Interviewer: The target is a KEOPS complex subunit from Methanobacteriaceae.

Its sequence: MNIKATITFHYHDSKQAEVAHQSLLPDNIGFLESHQEHNSLVCKLIGSSLKTVLATADDLIFSEMMVEKILEI

The starting nanobody: EVQLVESGGGLVQPGGSLRLSCAASGFLFSGARMSWVRQAPGKGLEWVATITALFGLKDYVDSVKGRFTISRDNAKKSLYLQMNSLRAEDTAVYYCAKDRRYSPRIDSRGQGTLVTVSS

The predicted pose of the binder on its target:
């Protein structure tokens, strides 16, 4: 089985998206693929089981919440 | 500094039950993926169970599925492992670990609690 999920974070401007992307990059390397599109950060998750994909999503969303809090966005 | 203190181990007969506890401090417990790992005498570390931070997703090594239950209480900063239908092969030192993003190393773990399953 091959499960794909995409989580997209929308920011007010491209600067916020860039900062979020760079702040999350060390945590995401080796676990998911991500890139910036204008004001958005697009994260692509791939796994062989739903449990693995959901666990990666849990980690990603928590890390992004911390980025928002630290950056006050 | 990160501190993890395991408790609840002991000597139990096959088929018995134990509940392990782990008290955590020095980090944001509610945001941490937490795991139990164990080390049988003369063996390497074996991952046993994990619970995720936001959604509380649980996963287990096949040999304990249906017998062990991982849980957490974020208000008490505590991690638990309910172990039922214990077998001799469950004999090990059990460690609570802060697990970050699929790290195979357990950089933050306690001193462990010994579980002995013997007739």
């Amino acid at each position: 089985m091959n499960i794909k999920a995409t989580i997209t974070f929308h920011y007010h401007d491209s600067k916020q998206a860039e900062v979020a992307h760079q702040s999350l990059l060390p945590d995401n390397i080796g676990f998911l693929e991500s890139h910036q599109e204008h004001n958005s950060l697009v994260c692509k998750l791939i796994g062989s089981s739903l449990k693995t994909v959901l666990a990666t999503a849990d980690d990603l969303i928590f890390s992004e919440m911390m980025v928002e809090k630290i950056l006050e966005i | 500094e990160v501190q993890l203190v395991e408790s609840g181990g002991g000597l139990v007969q096959p088929g018995g039950s134990l509940r392990l506890s782990c008290a955590a401090s020095g980090f944001l417990f509610s945001g941490a993926r937490m795991s139990w790992v164990r080390q049988a005498p003369g063996k390497g570390l074996e991952w046993v169970a994990t619970i995720t931070a936001l959604f509380g997703l649980k996963d287990y090594v096949d040999s304990v599925k249906g017998r062990f239950t991982i849980s957490r209480d974020n208000a008490k900063k505590s991690l638990y492992l309910q172990m039922n239908s214990l077998r001799a092969e469950d004999t090990a030192v059990y460690y609570c670990a802060k697990d970050r993003r699929y790290s195979p190393r357990i950089d933050s773990r306690g001193q462990g609690t010994l579980v002995t399953v013997s007739s």

All structures and outcomes here are computed predictions, not assay measurements.

With each chain numbered sequentially, the first round makes the binder edits K58->E + D59->Y in CDR2. What happens?

Designer: The variant underperforms in silico, so the starting sequence remains the template, the best design so far. The edits reverse one charge and replace another with an aromatic ring. Neither design is placed reliably on the target, so contacts cannot explain the drop.

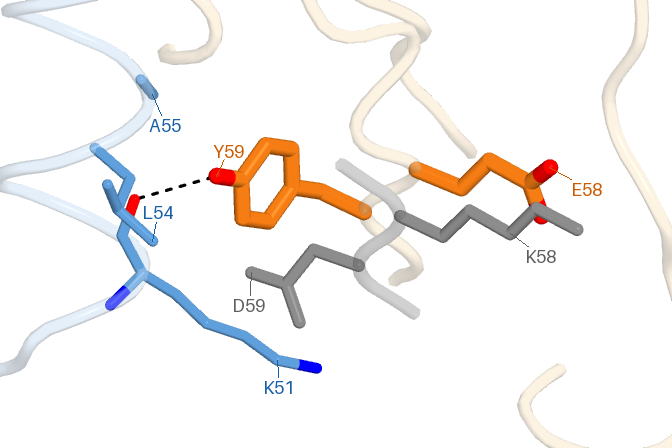
K58->E + D59->Y beside target K51, L54 and A55, with old side chains in gray, new ones in orange and target residues in blue. Each close-up shows one of several predicted models, with close polar atoms joined by dashes; the text follows the consensus of the predictions, so the two can differ.

Interviewer: What about G56->L, also in CDR2?

Designer: Predicted binding is about the same, and the template stays. A flexible glycine gives way to a hydrophobic side chain, but the binder still has no dependable placement.

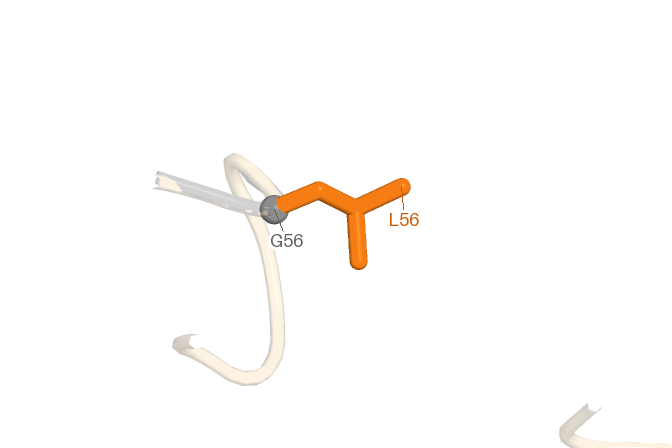
G56->L, with no target residue near enough to draw.

Interviewer: And G56->L + R101->P + Y102->F, adding two CDR3 edits?

Designer: This is predicted to bind far better and becomes the template. The binder now takes a defined position. Its F102 nestles against target L32, D59 and L60, with backbone hydrogen bonds to target F31 and D59. Binder P101 only grazes target D59, and binder L56 grazes target D58.

Phenylalanine plausibly suits that leucine-lined patch better than tyrosine, and proline may stiffen the loop. G56->L did little alone, which points toward CDR3, though all three edits may cooperate.

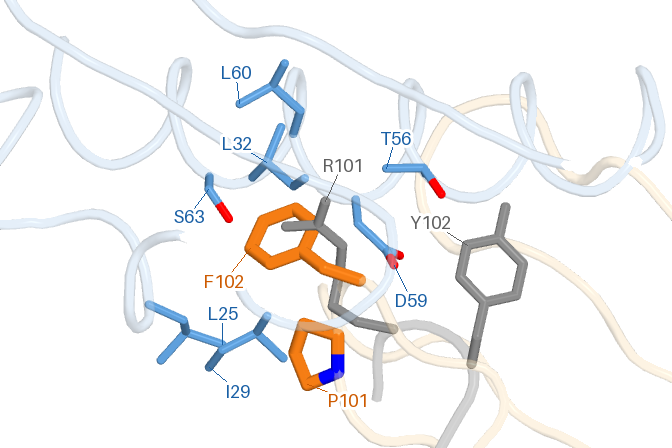
R101->P + Y102->F, with the old binder laid onto the new pose, near target L32, D59, L60 and S63.

Interviewer: How does L54->F + S103->N fare?

Designer: It underperforms badly in silico and is dropped. In CDR2, binder L54 rests on target I61 and M65 and makes a backbone hydrogen bond to target D58. Phenylalanine keeps these and adds packing against target D58 and F62. In CDR3, however, N103 loses serine's light touch on target F31, and binder F102 and P104 lose their contacts with F31 too. That loss may outweigh the extra CDR2 packing, but either edit could be responsible.

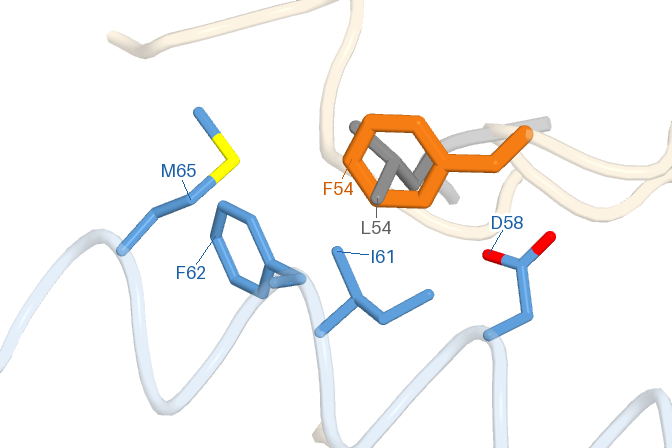
L54->F beside target D58, I61, F62 and M65.

Interviewer: What comes of G31->V + R33->K + T52->K?

Designer: Predicted binding is far worse, so the template stands. In the template, CDR1's G31 skims target F62, and its R33 forms a salt bridge with target D59. Binder T52 in CDR2 fits against target A55 and D58, hydrogen bonding to the latter. The variant has no reliable placement. Lysine might seem a good partner for aspartate, but it may be too long for threonine's space; this round cannot separate the edits.

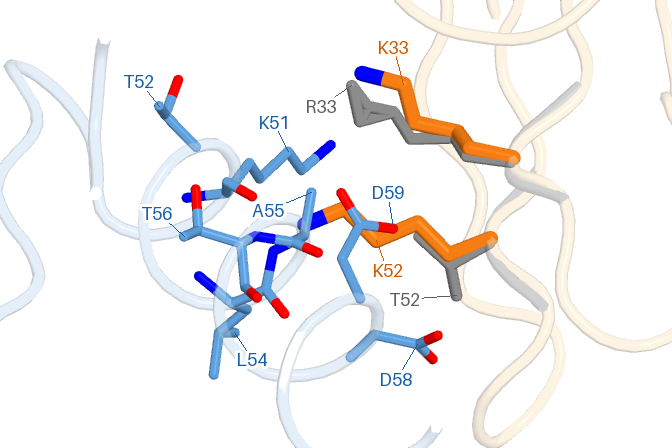
R33->K + T52->K, laid onto the template's pose, near target A55, D58 and D59.

Interviewer: And S30->R alone, in CDR1?

Designer: It outperforms the template in silico and is carried forward. Serine only brushes target F62, whereas arginine comes close to target K69. Like charges should repel, so this contact does not explain the gain.

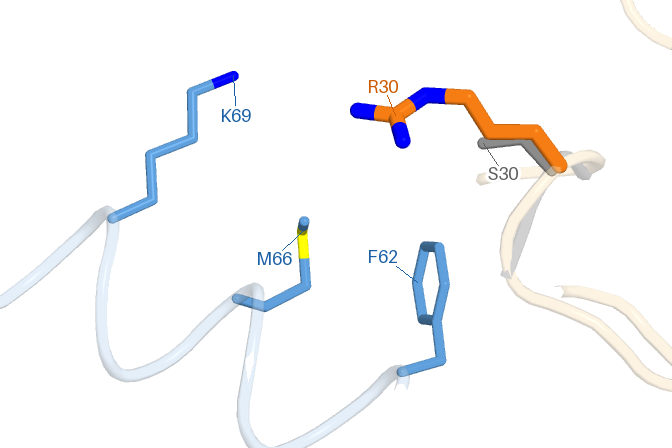
S30->R beside target F62, M66 and K69.

Interviewer: What does R30->S + L57->M + P101->A do?

Designer: The variant is predicted to bind far worse and is set aside. Binder position 30 returns to its faint contact with target F62. In CDR2, M57 keeps leucine's packing against target L54 and also reaches target D58. In CDR3, A101 hardly meets target D59, which proline now leans on in the template. Undoing the previous gain probably costs something, and losing proline's rigidity may add to it.

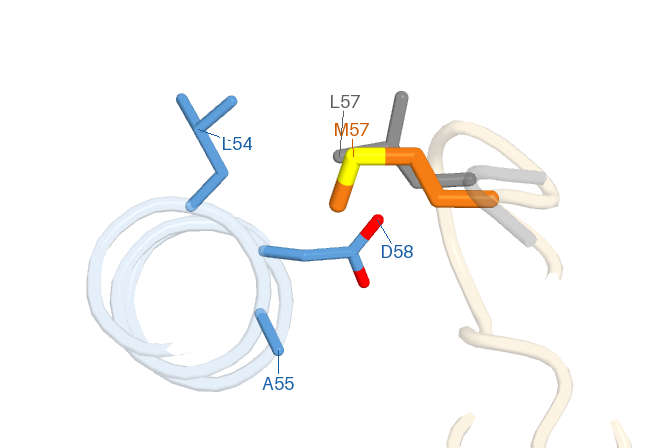
L57->M beside target L54, A55 and D58.

Interviewer: How about L28->K + L57->G + F102->Y, one edit in each CDR?

Designer: In silico it underperforms by a wide margin, and none of it is kept. The template sets binder L28 against target F62, binder L57 against target L54, and binder F102 against target L32 and L60. The variant no longer docks convincingly. Each edit could weaken a hydrophobic contact: the first adds a charge, the second removes a side chain, and the third adds a hydroxyl that is costly to bury.

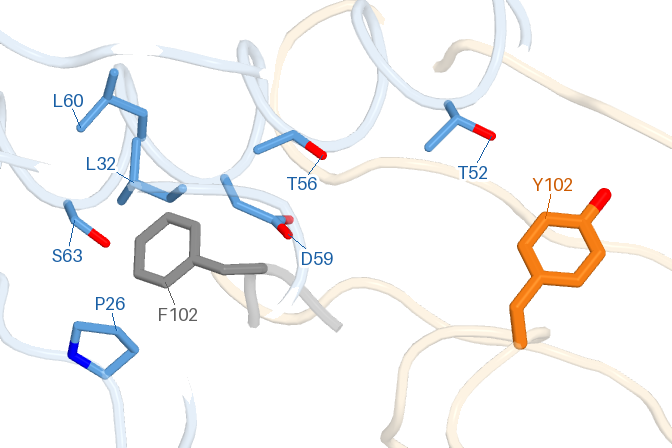
F102->Y, laid onto the template's pose, near target L32, T56, D59 and L60.

Interviewer: What happens with G31->M + P101->Y?

Designer: It is predicted to bind much worse, leaving the template unchanged. Binder M31 lies against target F62 and M66, where glycine made only slight contact with F62. Binder Y101 adds target D27 to proline's contact with target D59. Binder A53 and L54 also gain packing on target F62, while binder L28 loses it. The bulkier residues may shift the loops unfavorably, so added contact need not mean a better fit.

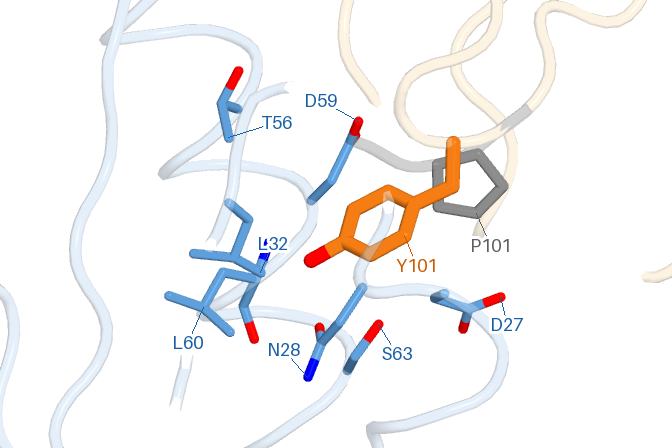
P101->Y near target D27, N28, L32 and D59.

Interviewer: And R100->K in CDR3?

Designer: It performs on a par with the template in silico, so arginine stays. Arginine just reaches target D27, and lysine just reaches target I29. The position seems peripheral enough to accept either positive side chain.

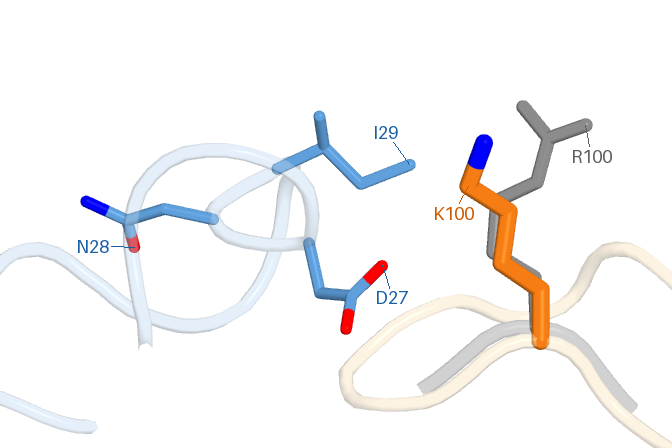
R100->K beside target D27, N28 and I29.

Interviewer: What is the result of R30->I + L54->M?

Designer: Predicted binding falls sharply, and the edits are discarded. Binder I30 is no longer close to target K69 and only skims target F62. Binder M54 retains leucine's contacts and adds packing against target D58 and F62, as phenylalanine did. The contacts offer no clear cause. Both replacements for binder L54 came with another edit, so neither can be blamed alone.

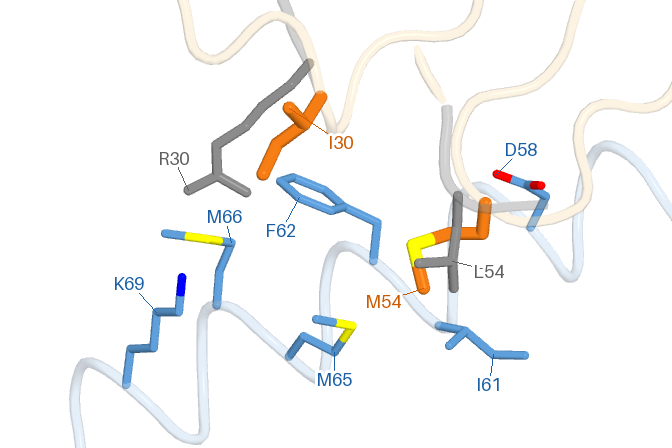
R30->I + L54->M near target D58, I61, F62, M65, M66 and K69.

Interviewer: How does R33->M + D59->E turn out?

Designer: It heavily underperforms the template in silico and is not adopted. Both positions form salt bridges in the template: binder R33 with target D59, and binder D59 with target K51. Methionine removes the charge from one, while glutamate keeps the other's charge but lengthens its reach. The variant has no settled position, plausibly because one or both pairings are disturbed.

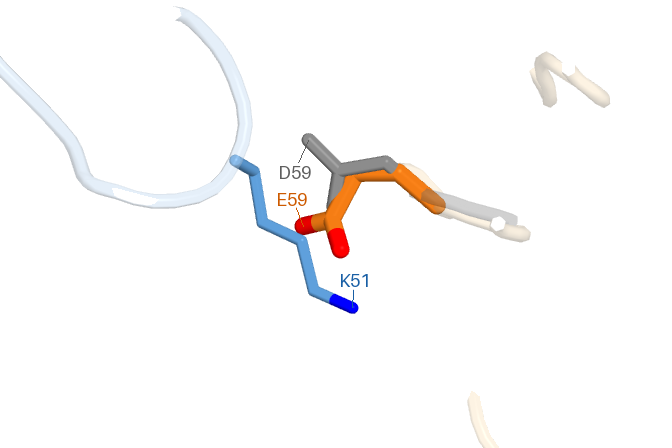
Binder D59->E beside target K51.

Interviewer: What about F102->N by itself?

Designer: The prediction is far worse binding, so phenylalanine stays. Asparagine holds no lasting contact with the target. The packing against target L32, D59 and L60 disappears along with the backbone hydrogen bonds, and binder P101 and P104 lose their grip on target D59 and F31, respectively. This isolated edit suggests that the ring anchors the surrounding stretch of CDR3.

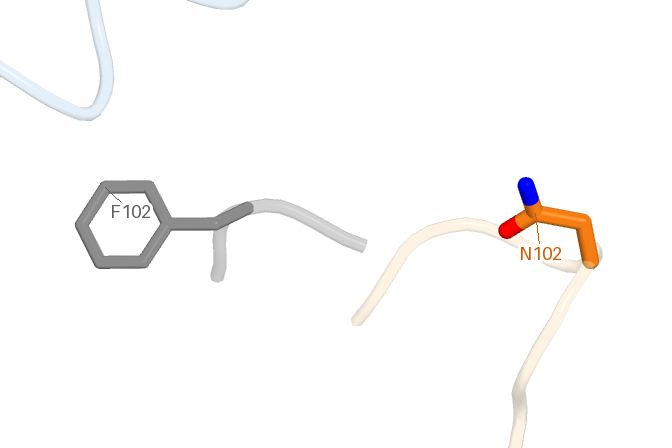
F102->N, with the old binder laid onto the new pose and no target residue near enough to draw.

Interviewer: And F55->G + R100->K?

Designer: This pair underperforms severely in silico, and the template holds. In CDR2, binder F55 lies against target D58 and I61 and hydrogen bonds to D58 through its backbone. The variant cannot be placed with confidence. Since R100->K alone changed little, F55->G is the likelier cause. Glycine removes the ring and may leave the loop too flexible to hold its backbone around target D58.

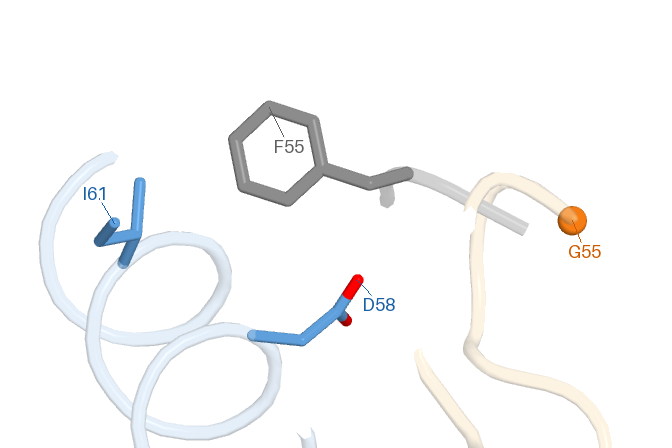
F55->G, laid onto the template's pose, beside target D58 and I61.

Interviewer: What does R33->I do alone?

Designer: It is predicted to bind far worse, so arginine is retained. Isoleucine cannot form the salt bridge to target D59, and the binder loses its defined position. Lysine and methionine here also accompanied large drops, though with other edits. A reasonable inference is that the site favors arginine's charge, perhaps together with its reach and hydrogen bonding geometry.

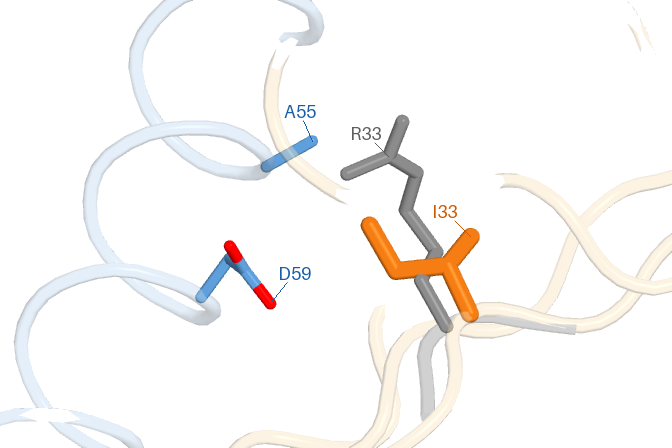
R33->I beside target A55 and D59.

Interviewer: How about T52->L + K58->Y, both in CDR2?

Designer: The variant underperforms greatly in silico and is left behind. The template has binder T52 tucked against target A55 and D58, and a backbone hydrogen bond from binder K58 to target K51. No trustworthy pose remains after the edits. Leucine, like the earlier lysine, is larger than threonine and lacks its hydroxyl, which may spoil the fit at target D58. A role for the tyrosine cannot be excluded.

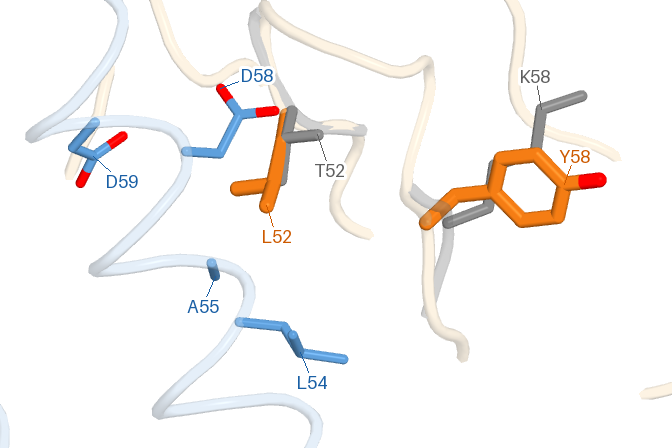
T52->L + K58->Y, laid onto the template's pose, near target L54, A55, D58 and D59.

Interviewer: And K58->I + D99->H, in CDR2 and CDR3?

Designer: This is predicted to bind better and becomes the template. Neither new residue holds a steady contact with the target, and binder position 58 gives up its backbone hydrogen bond to target K51. Elsewhere, binder R33 gains packing against target A55, binder A53 against target F62, and binder L54 against target D58, while binder F55 and P101 lose theirs. The effect may be an indirect reseating of the loops, and neither edit can take sole credit.

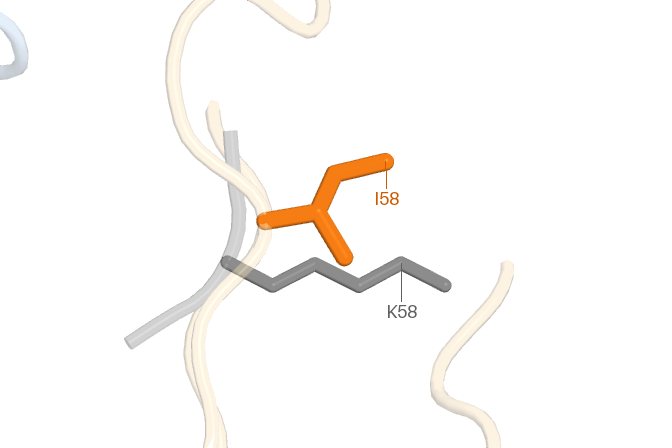
K58->I, with no target residue near enough to draw.

Interviewer: Which design is best overall?

Designer: That latest template, carrying S30->R + G56->L + K58->I + D99->H + R101->P + Y102->F. It far outperforms the starting nanobody in silico, and its interface is predicted with confidence.

Its sequence: EVQLVESGGGLVQPGGSLRLSCAASGFLFRGARMSWVRQAPGKGLEWVATITALFLLIDYVDSVKGRFTISRDNAKKSLYLQMNSLRAEDTAVYYCAKHRPFSPRIDSRGQGTLVTVSS

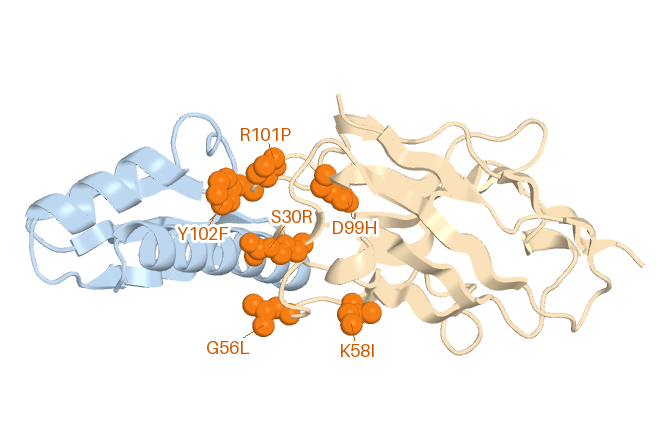
The final complex, with the target in pale blue, the binder in pale orange and side chains that differ from the start as orange spheres.

Interviewer: So what does this target want from a binder?

Designer: The predictions favor polar partners for target D58 and D59, surrounded by hydrophobic packing. Target D58 takes hydrogen bonds from binder T52 and the backbone of binder positions 53 to 56, which suggests keeping a small hydroxyl side chain at 52 and preserving that loop's shape. Target D59 pairs with an arginine at binder 33, and target K51 with an aspartate at binder 59.

In CDR3, they favor phenylalanine at 102, lodged among target L24, L32 and L60, with binder P104 against target F31. Binder L28, A53 and L54 cover the hydrophobic patch formed by target I61, F62 and M65. Arginine is preferred to serine at binder 30, where it ends up lying along target F62 and M66 despite the nearby K69.

The predictions argue most directly against removing the charge at binder 33 or putting a small polar residue at 102. With less certainty, because the edits came in groups, they disfavor larger side chains at binder 31, 52 and 54, glycine at 55 or 57, and replacing proline at 101. Extra packing is a poor guide when it comes at the expense of an existing anchor.